# A nanobody against the toxin CcdB

One leucine on the toxin CcdB from Azospirillaceae lies where two loops of a nanobody meet, with CDR2 and CDR3 both resting against it. Around it spreads a largely hydrophobic surface bordered by charged side chains.

Target sequence: MRHLDVCINPDAAGSPDHPVPYLLVVQGDHVEVATSRVVIPLARLHPGSPVARELTPVVEVAGERLVVMSPLIAGIPVRDIGPAVASLTERHSEIRRAIDVLTGDF

Starting nanobody (VHH, 117 residues): QLQLVESGGGLVQAGGSMRLSCAASGSIAIGMDGWHRQAPGKQRELVAAILLGETFYDDSVKGRFTISRDNTKNTVYLQMNSLKVEDTAVYYCARFLVLDGRFRTYWGQGTQVTVSS

Structure prediction before any mutation:
Amino acid sequence: MRHLDVCINPDAAGSPDHPVPYLLVVQGDHVEVATSRVVIPLARLHPGSPVARELTPVVEVAGERLVVMSPLIAGIPVRDIGPAVASLTERHSEIRRAIDVLTGDF
Amino acid sequence: QLQLVESGGGLVQAGGSMRLSCAASGSIAIGMDGWHRQAPGKQRELVAAILLGETFYDDSVKGRFTISRDNTKNTVYLQMNSLKVEDTAVYYCARFLVLDGRFRTYWGQGTQVTVSS
């Protein structure tokens, strides 16, 4: 699995109404750790207000709108991450901005 | 460990208001708290969610329902105003969080809300 791969959340498998269908890999490819990945959950949510959401941007995966839940960023074992089914490389700047907002003093 | 208990449901007339509570015990870890509902014969659907003060709503309840959190009581609320018969359902609270190095989802047992015309 590579940087910005969208992977199946195994806990959501077989449950189309699960709120978190995917995990987004945000670990850089040159970070050589075999047993874990840093991921951000992608959630089935609808924004409550028209607020600019640099911290929690909305993306589309397989025709489905998902929220990047950056505050729930976590390192988890690779065995808890399903297969890659898409990539958000075309959204790289939005994802990087979300991580910068989370971890930076902006 | 983490347990969620809903309360506050019952019978209400259309146009009325009701407040649901979801008391959590066992953990105060940061997570996404949500309210879901299931009407008879239908799939459970997300109604509202809150994460770090940011709120999210289904379009069918936007402007009528308000989710909030009281961290001192480890409790999440759903204020439901302008209730419609279509809002009749069992309401469940849920929390999605990292626990023991893994993503976990915890569900309450549910509370019935019945809106009469």
């Amino acid at each position: 699995m590579r940087h910005l791969d969208v992977c199946i959340n195994p806990d959501a498998a077989g449950s189309p109404d699960h709120p978190v269908p995917y995990l987004l890999v945000v670990q850089g490819d040159h970070v050589e750790v075999a047993t874990s990945r840093v991921v951000i959950p992608l959630a089935r949510l609808h924004p409550g207000s028209p607020v600019a959401r640099e911290l929690t941007p909305v993306v589309e995966v397989a025709g489905e709108r998902l929220v990047v839940m950056s505050p729930l960023i976590a390192g988890i074992p690779v065995r808890d991450i399903g297969p890659a089914v898409a990539s958000l490389t075309e959204r790289h700047s939005e994802i990087r901005r979300a991580i910068d907002v989370l971890t930076g003093d902006f | 460990q983490l347990q969620l208990v809903e309360s506050g449901g019952g019978l209400v007339q259309a146009g009325g208001s009701m407040r649901l509570s979801c008391a959590a015990s066992g953990s105060i870890a940061i997570g996404m708290d949500g309210w879901h509902r299931q009407a008879p014969g239908k799939q459970r659907e997300l109604v509202a969610a809150i994460l770090l003060g940011e709120t999210f709503y289904d379009d069918s309840v936007k402007g009528r329902f308000t989710i909030s959190r009281d961290n001192t009581k480890n409790t999440v609320y759903l204020q439901m105003n302008s209730l419609k018969v279509e809002d009749t359902a069992v309401y469940y609270c849920a929390r999605f969080l990292v626990l023991d190095g893994r993503f976990r989802t915890y569900w309450g047992q549910g509370t019935q809300v019945t809106v009469s015309s």

That leucine is the target's Leu72. Residues are numbered sequentially along each chain, without an antibody numbering scheme. All structures here are computer models, and every effect on binding is calculated from them rather than measured. Each step makes one mutation in the baseline, the best design so far.

## Aromatic contacts in CDR3 and CDR2

Step 1. The binder's Phe103, in CDR3, lies against target Leu23, Val39, Pro41 and Ile76. Would you expect F103V to loosen the binder's hold?

Prediction: Yes, the modelled hold loosens greatly. Valine keeps target Leu23 and Ile76 but loses Val39 and Pro41, and a new contact between binder Val98 and target Ala74 does not compensate. The small side chain probably cannot span this hydrophobic patch, and Phe103 stays.

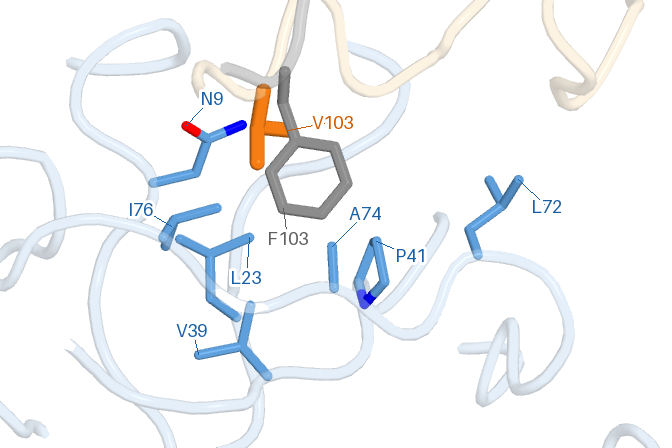
F103V, with the old side chain in gray, the new one in orange, and target residues including Leu23, Val39, Pro41 and Ile76 in blue. These views use one predicted model apiece and draw its polar contacts as dashes; the discussion ignores those that don't recur across predictions.

Step 2. In CDR2, the binder's Phe56 touches target Leu45, His46, Pro47, Arg53 and Val67. Is the binder improved by F56W?

Prediction: It appears so, and F56W enters the baseline. Tryptophan keeps target Leu45 and Val67 and trades the other contacts for Thr56 and Met69. Its larger ring system may cover this nonpolar surface well enough to outweigh a lost backbone hydrogen bond between binder Tyr57 and target His46.

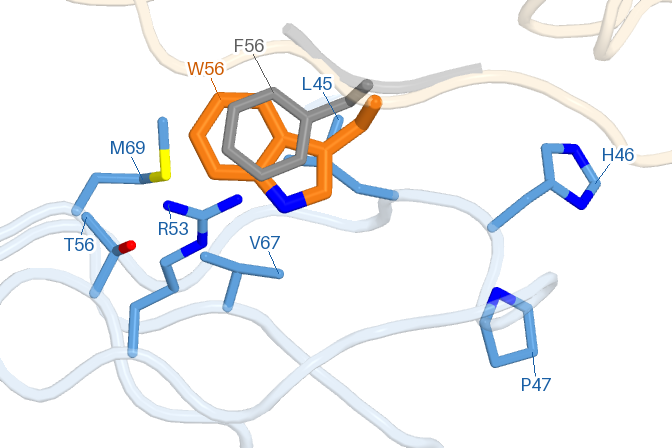
F56W among target Leu45, His46, Pro47, Arg53, Thr56, Val67 and Met69.

## CDR3 and the polar border

Step 3. The binder's Gly101, in CDR3, only grazes target Gly75, Ile76 and Pro77. Should G101H be considered a downgrade from the baseline?

Prediction: No, it is essentially a lateral move, and glycine stays. Histidine just brushes target Ile76, Pro77 and Asp80, while binder Phe96 loses touch with target His18. The added ring seems to find little to settle against.

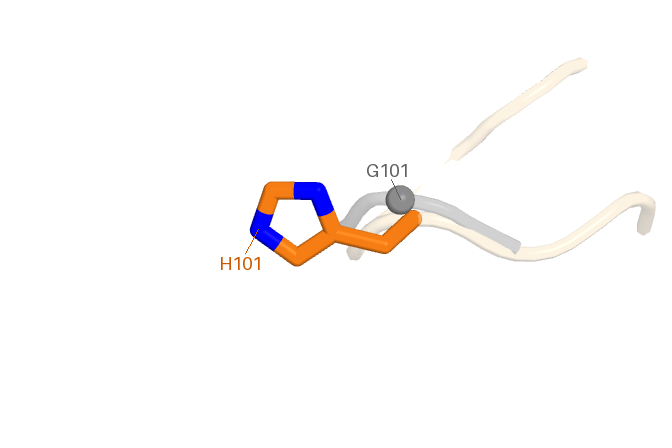
G101H, with no target residue near enough to be drawn.

Step 4. The binder's Phe96, also in CDR3, contacts target His18, Val20, Pro41 and Leu72. If you tried F96V, what outcome would you anticipate?

Prediction: Essentially no change in computed binding, so Phe96 stays. Valine touches target Pro19 and Val20. Meanwhile binder Phe103 picks up target Leu72, and binder Arg104 and Thr105 engage target Asp11. These adjustments along the loop may offset the missing ring.

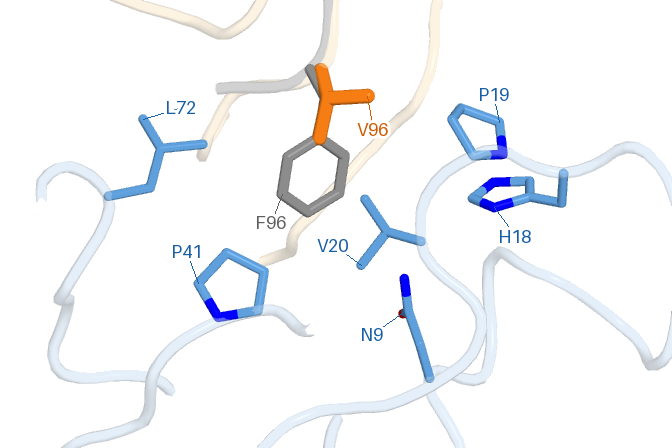
F96V beside target His18, Pro19, Val20, Pro41 and Leu72.

Step 5. The binder's Glu54, in CDR2, lies along target Arg53 and forms a salt bridge with it. Does the E54D variant bind more tightly than the baseline?

Prediction: No, predicted binding is essentially unchanged, and Glu54 remains. The shorter aspartate keeps the charge but hardly reaches the arginine. The salt bridge may be worth little, as is common where water competes for both partners.

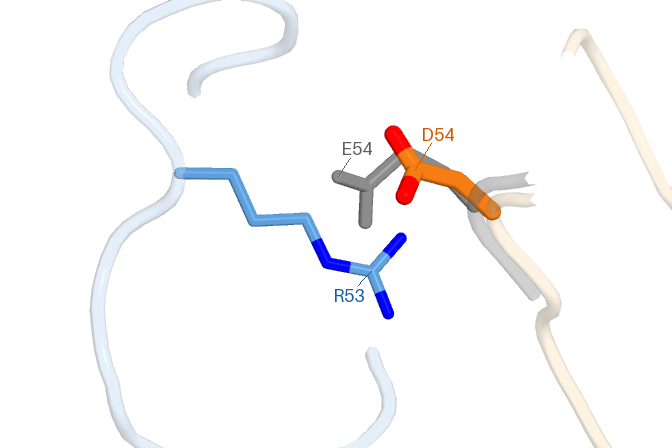
E54D next to target Arg53.

Step 6. The binder's Arg102, in CDR3, forms a salt bridge with target Asp80 but sits near the like charge of target Arg79. Would you expect R102Q to loosen the hold?

Prediction: No, the modelled hold is about the same, and the baseline stands. Glutamine makes only glancing contact with target Asp80, and removing an attraction and a repulsion together may balance out. Target Arg53 also changes partners, leaving binder Glu54 for Trp56 and the backbone of Thr55.

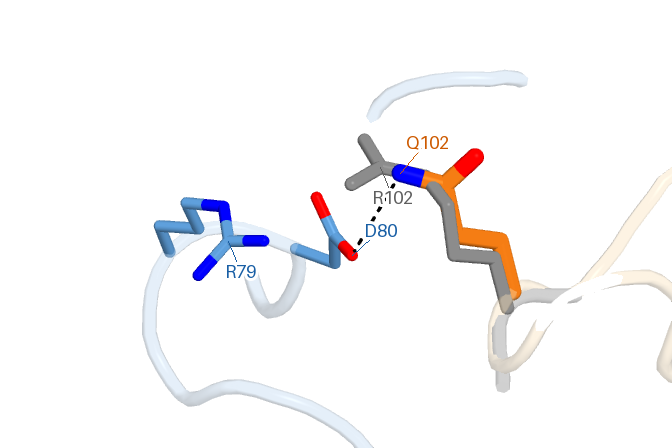
R102Q near target Arg79 and Asp80.

Step 7. The binder's Thr105, in CDR3, makes a hydrogen bond to target His18. Is the binder improved by T105E?

Prediction: It appears not; little changes, and Thr105 is retained. Glutamate preserves the hydrogen bond and rests against target His18 and Pro19, but binder Phe96 loses its contact with that histidine. One contact may simply be replacing another.

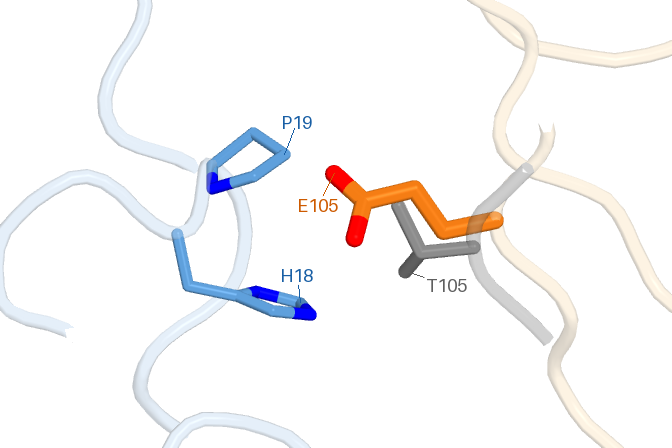
T105E with target His18 and Pro19.

## The hydrophobic face under CDR2 and CDR3

Step 8. The binder's Trp56 covers target Leu45, Thr56, Val67 and Met69. Should W56H count as a downgrade from the baseline?

Prediction: Yes, it is a computed downgrade, so Trp56 stays. Of those partners histidine keeps only Leu45, and binder Leu51 loses target Pro71. The smaller, more polar ring probably leaves too much of the patch uncovered.

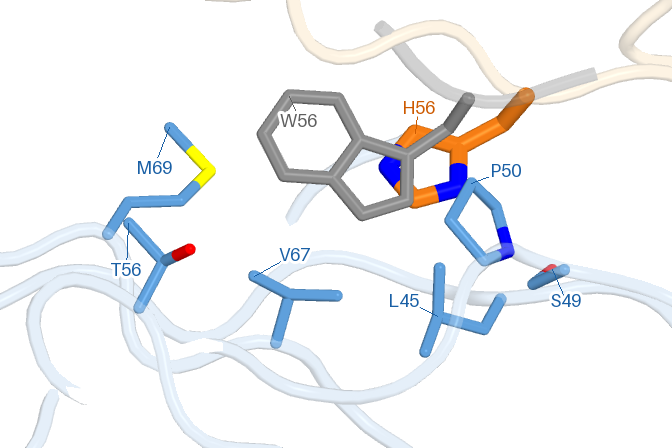
W56H with target residues including Leu45, Thr56, Val67 and Met69.

Step 9. The binder's Leu52, in CDR2, leans on target Pro71. What would you anticipate for binding if you tried L52I?

Prediction: Essentially no change is expected, and leucine remains. Isoleucine meets the same proline, although binder Phe103 loses a contact with target Ala74. This spot seems to accept either branching pattern in a nonpolar side chain of this size.

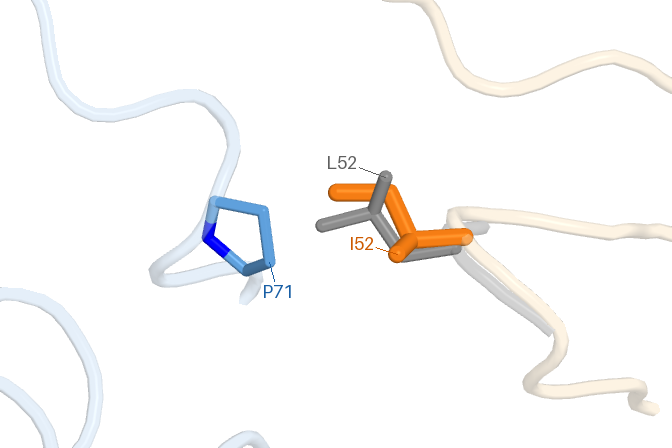
L52I against target Pro71.

Step 10. The binder's Phe96 still rests on target His18, Val20, Pro41 and Leu72. Does the F96I variant bind more tightly than the baseline?

Prediction: No, predicted binding is weaker, and the mutation is dropped. Like valine, isoleucine touches target Pro19 and Val20 while binder Phe103 takes up target Leu72. Here, however, no contacts form with target Asp11, and binder Met32 loses target Ala43. Those differences might explain why two similar side chains fare differently.

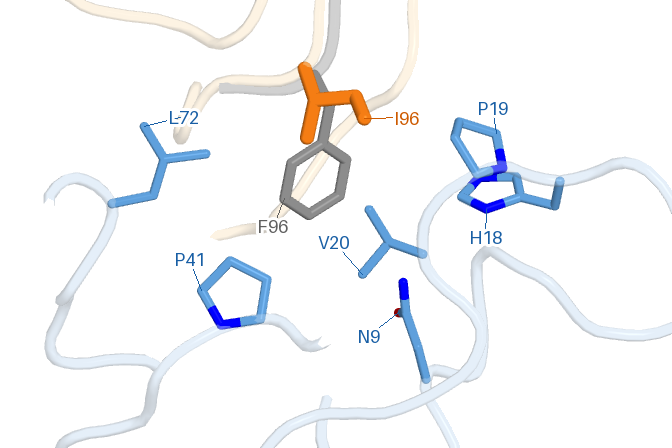
F96I beside target His18, Pro19, Val20, Pro41 and Leu72.

Step 11. Methionine puts a flexible chain in place of the same binder ring, which touches target His18, Val20, Pro41 and Leu72. Would you expect F96M to loosen the hold?

Prediction: Yes, the modelled hold is far looser, and Phe96 stays. Methionine still reaches target Val20, Pro41 and Leu72. Elsewhere the binder gains contacts with target Pro19 and Asp11, while its Trp56 loses target Val67. These contacts do not explain so large a decline.

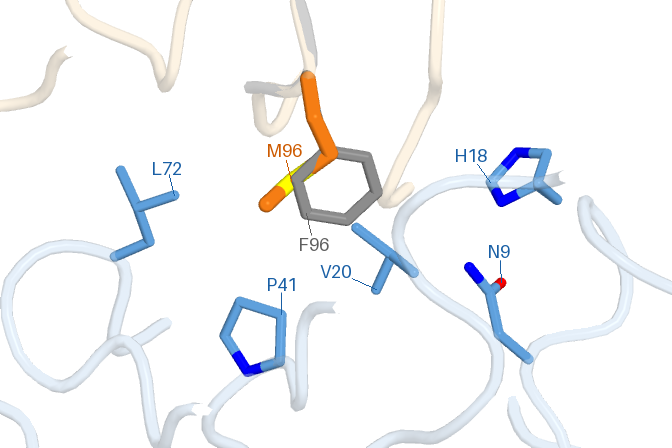
F96M among target Asn9, His18, Val20, Pro41 and Leu72.

Step 12. Back in CDR2, the binder's Trp56 spans target Leu45, Thr56, Val67 and Met69. Is the binder improved by W56L?

Prediction: It appears not; computed binding worsens sharply, and tryptophan is kept. Leucine reaches only target Leu45. Binder Leu51 and Phe96 lose target Leu72 and His18 respectively, though binder Leu46 gains a backbone hydrogen bond to target His46. Hydrophobic character alone seems insufficient without the reach of a broad ring.

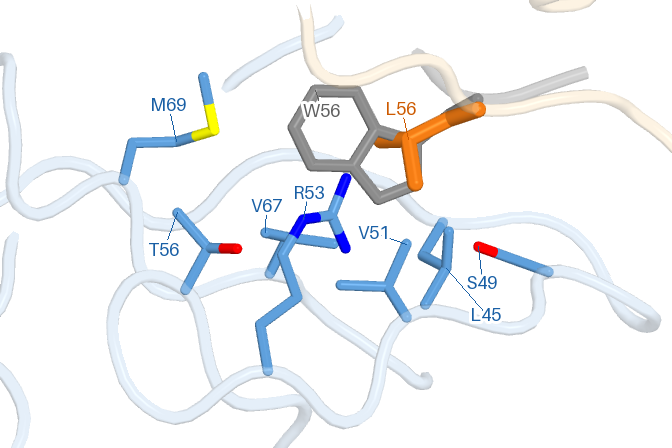
W56L with target residues including Leu45, Arg53, Thr56, Val67 and Met69.

Step 13. The binder's Leu51, in CDR2, nestles against target Met69, Pro71 and Leu72. Should we regard L51F as a downgrade?

Prediction: No, it is a sideways move, and Leu51 remains. Phenylalanine keeps the same partners, but the binder shifts on the target. Its His36 gains a hydrogen bond to target Asp17, its Trp56 loses target Val67 and Met69, and its Phe103 loses target Ala74. The extra bulk appears to be accommodated without net benefit.

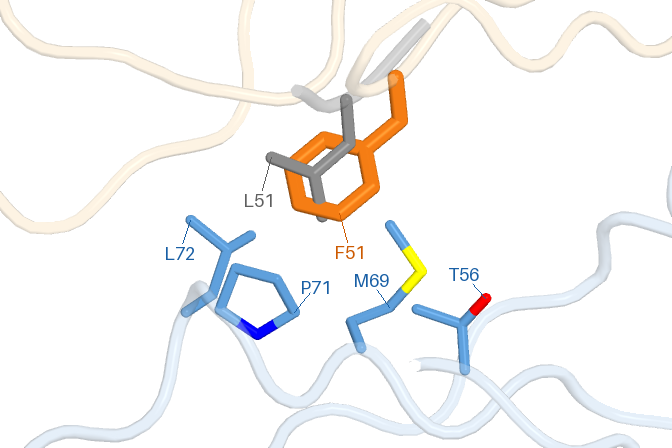
L51F near target Thr56, Met69, Pro71 and Leu72.

## The CDR1 contacts

Step 14. In the baseline, the binder's Met32 touches target Ala43 and Met69. If you tried M32L, what outcome would you anticipate?

Prediction: An improvement in modelled binding, making F56W+M32L the baseline. Leucine keeps target Met69 and exchanges Ala43 for Leu45, so it shares partners with binder Trp56. A branched, less flexible side chain may fit this surface while giving up less freedom of movement.

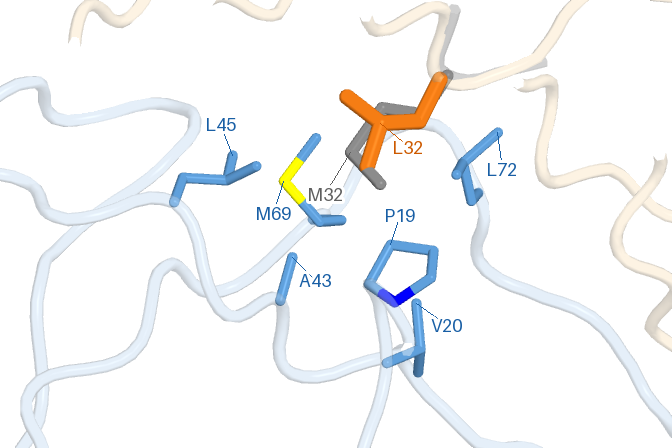
M32L with target residues including Ala43, Leu45 and Met69.

Step 15. Next door, the binder's Gly31 makes only faint contact with target Leu72. Does the G31S variant bind more tightly than the baseline?

Prediction: Yes, it is predicted to bind more tightly, and the baseline becomes F56W+M32L+G31S. Serine itself still only skims that leucine, but binder Ile30 now settles onto target Pro71 and Leu72. The benefit is probably indirect, with the replacement of a flexible glycine favoring a loop shape that presents its neighbor.

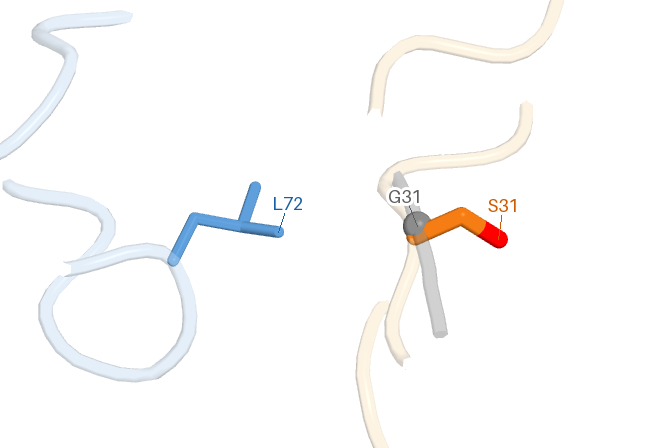
G31S beside target Leu72.

## The nonpolar patches around target Leu72

Step 16. With CDR1 altered, the binder's Phe96 contacts target Val20, Pro41 and Leu72. Would you expect F96V to loosen the hold of this baseline?

Prediction: Yes, the computed hold loosens, and Phe96 stays. Valine again touches target Pro19 and Val20, and other CDR3 residues gain contacts with target Ala74, Asp80 and Leu72. The gains at target Asp11 seen in step 4 do not recur, which may be why a mutation tolerated in one background is costly in another.

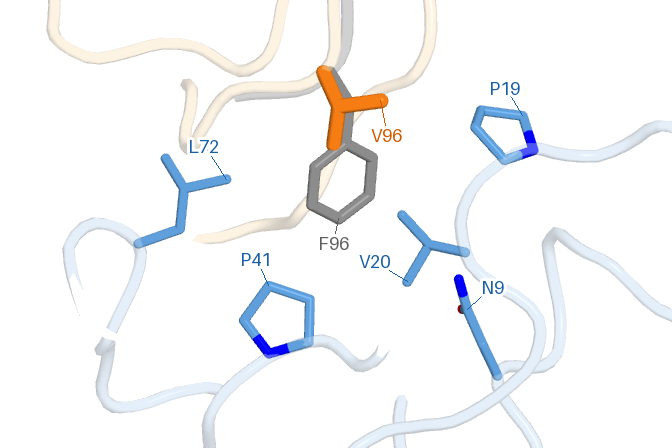
F96V among target Asn9, Pro19, Val20, Pro41 and Leu72.

Step 17. The binder's Val98, in CDR3, scarcely reaches target Ala74. Is the binder improved by V98L?

Prediction: It appears not; expected binding is much the same, and valine remains. The longer leucine does rest on target Ala74, and binder Trp107 meets target Pro19. However, binder Ile30 loses target Pro71 and binder Phe103 loses target Val39, so gains and losses may cancel.

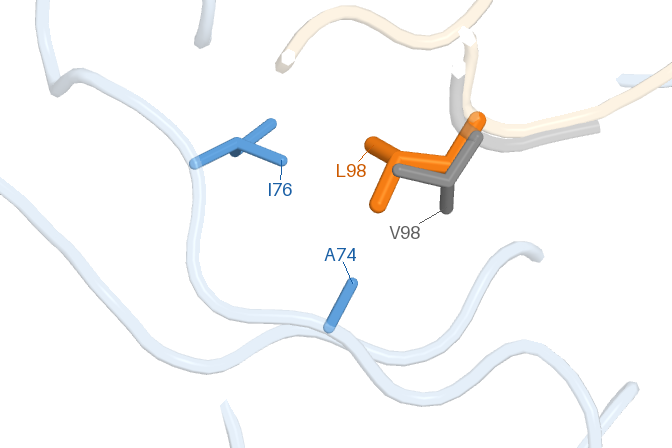
V98L near target Ala74 and Ile76.

Step 18. The binder's Trp56 now lies over target Leu45, Val67 and Met69. Should W56E be considered a downgrade from the baseline?

Prediction: Yes, it is a modelled downgrade, and Trp56 stays. Glutamate touches target Leu45, His46 and Pro47 and forms a salt bridge with target Arg53. That charge pair apparently cannot replace the nonpolar contact with target Val67 and Met69.

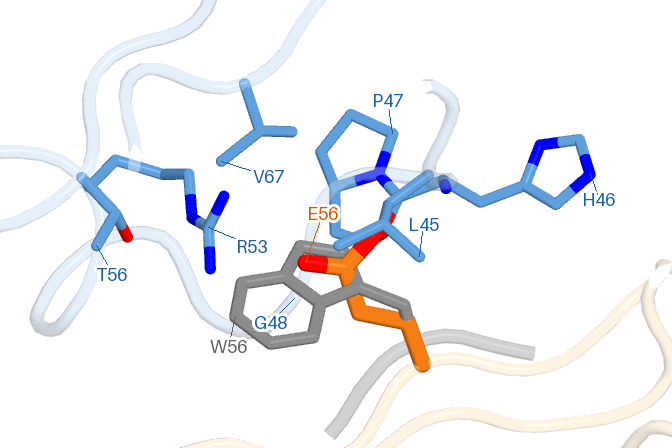
W56E with target residues including Leu45, His46, Pro47, Arg53 and Val67.

## The whole interface

The best design overall carries G31S+M32L+F56W. It is predicted to bind far better than the starting nanobody, and its interface is modelled with confidence.

Final sequence: QLQLVESGGGLVQAGGSMRLSCAASGSIAISLDGWHRQAPGKQRELVAAILLGETWYDDSVKGRFTISRDNTKNTVYLQMNSLKVEDTAVYYCARFLVLDGRFRTYWGQGTQVTVSS

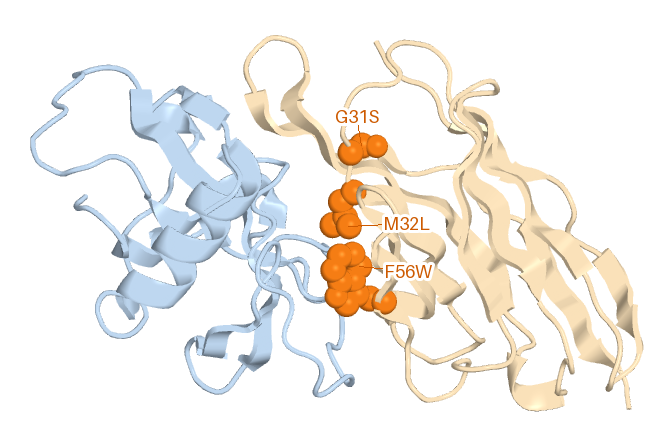
The whole final complex, with the target in pale blue, the binder in pale orange, and the side chains that differ from the start as orange spheres.

The predictions favor a binder that covers CcdB's hydrophobic face with aromatic side chains at positions 56, 96 and 103. Binder Trp56 lies over target Leu45, Val67 and Met69, binder Phe96 meets target Val20, Pro41 and Leu72, and binder Phe103 spans target Leu23, Val39, Pro41, Ala74 and Ile76.

In CDR1 they favor leucine at 32, against target Leu45, and serine at 31, which seems to help binder Ile30 reach target Pro71 and Leu72. Binder positions 51 and 52 add nonpolar contact around target Pro71 and tolerate the hydrophobic replacements tried. The single mutations at binder positions 54, 98, 101, 102 and 105 make little predicted difference, even when a salt bridge is lost.

The predictions argue against shrinking binder Phe103 to valine or exchanging Trp56 for a smaller side chain, whether nonpolar, polar or charged. They also favor leaving the ring at 96 in place, since valine is neutral at best, isoleucine is worse and methionine is far worse.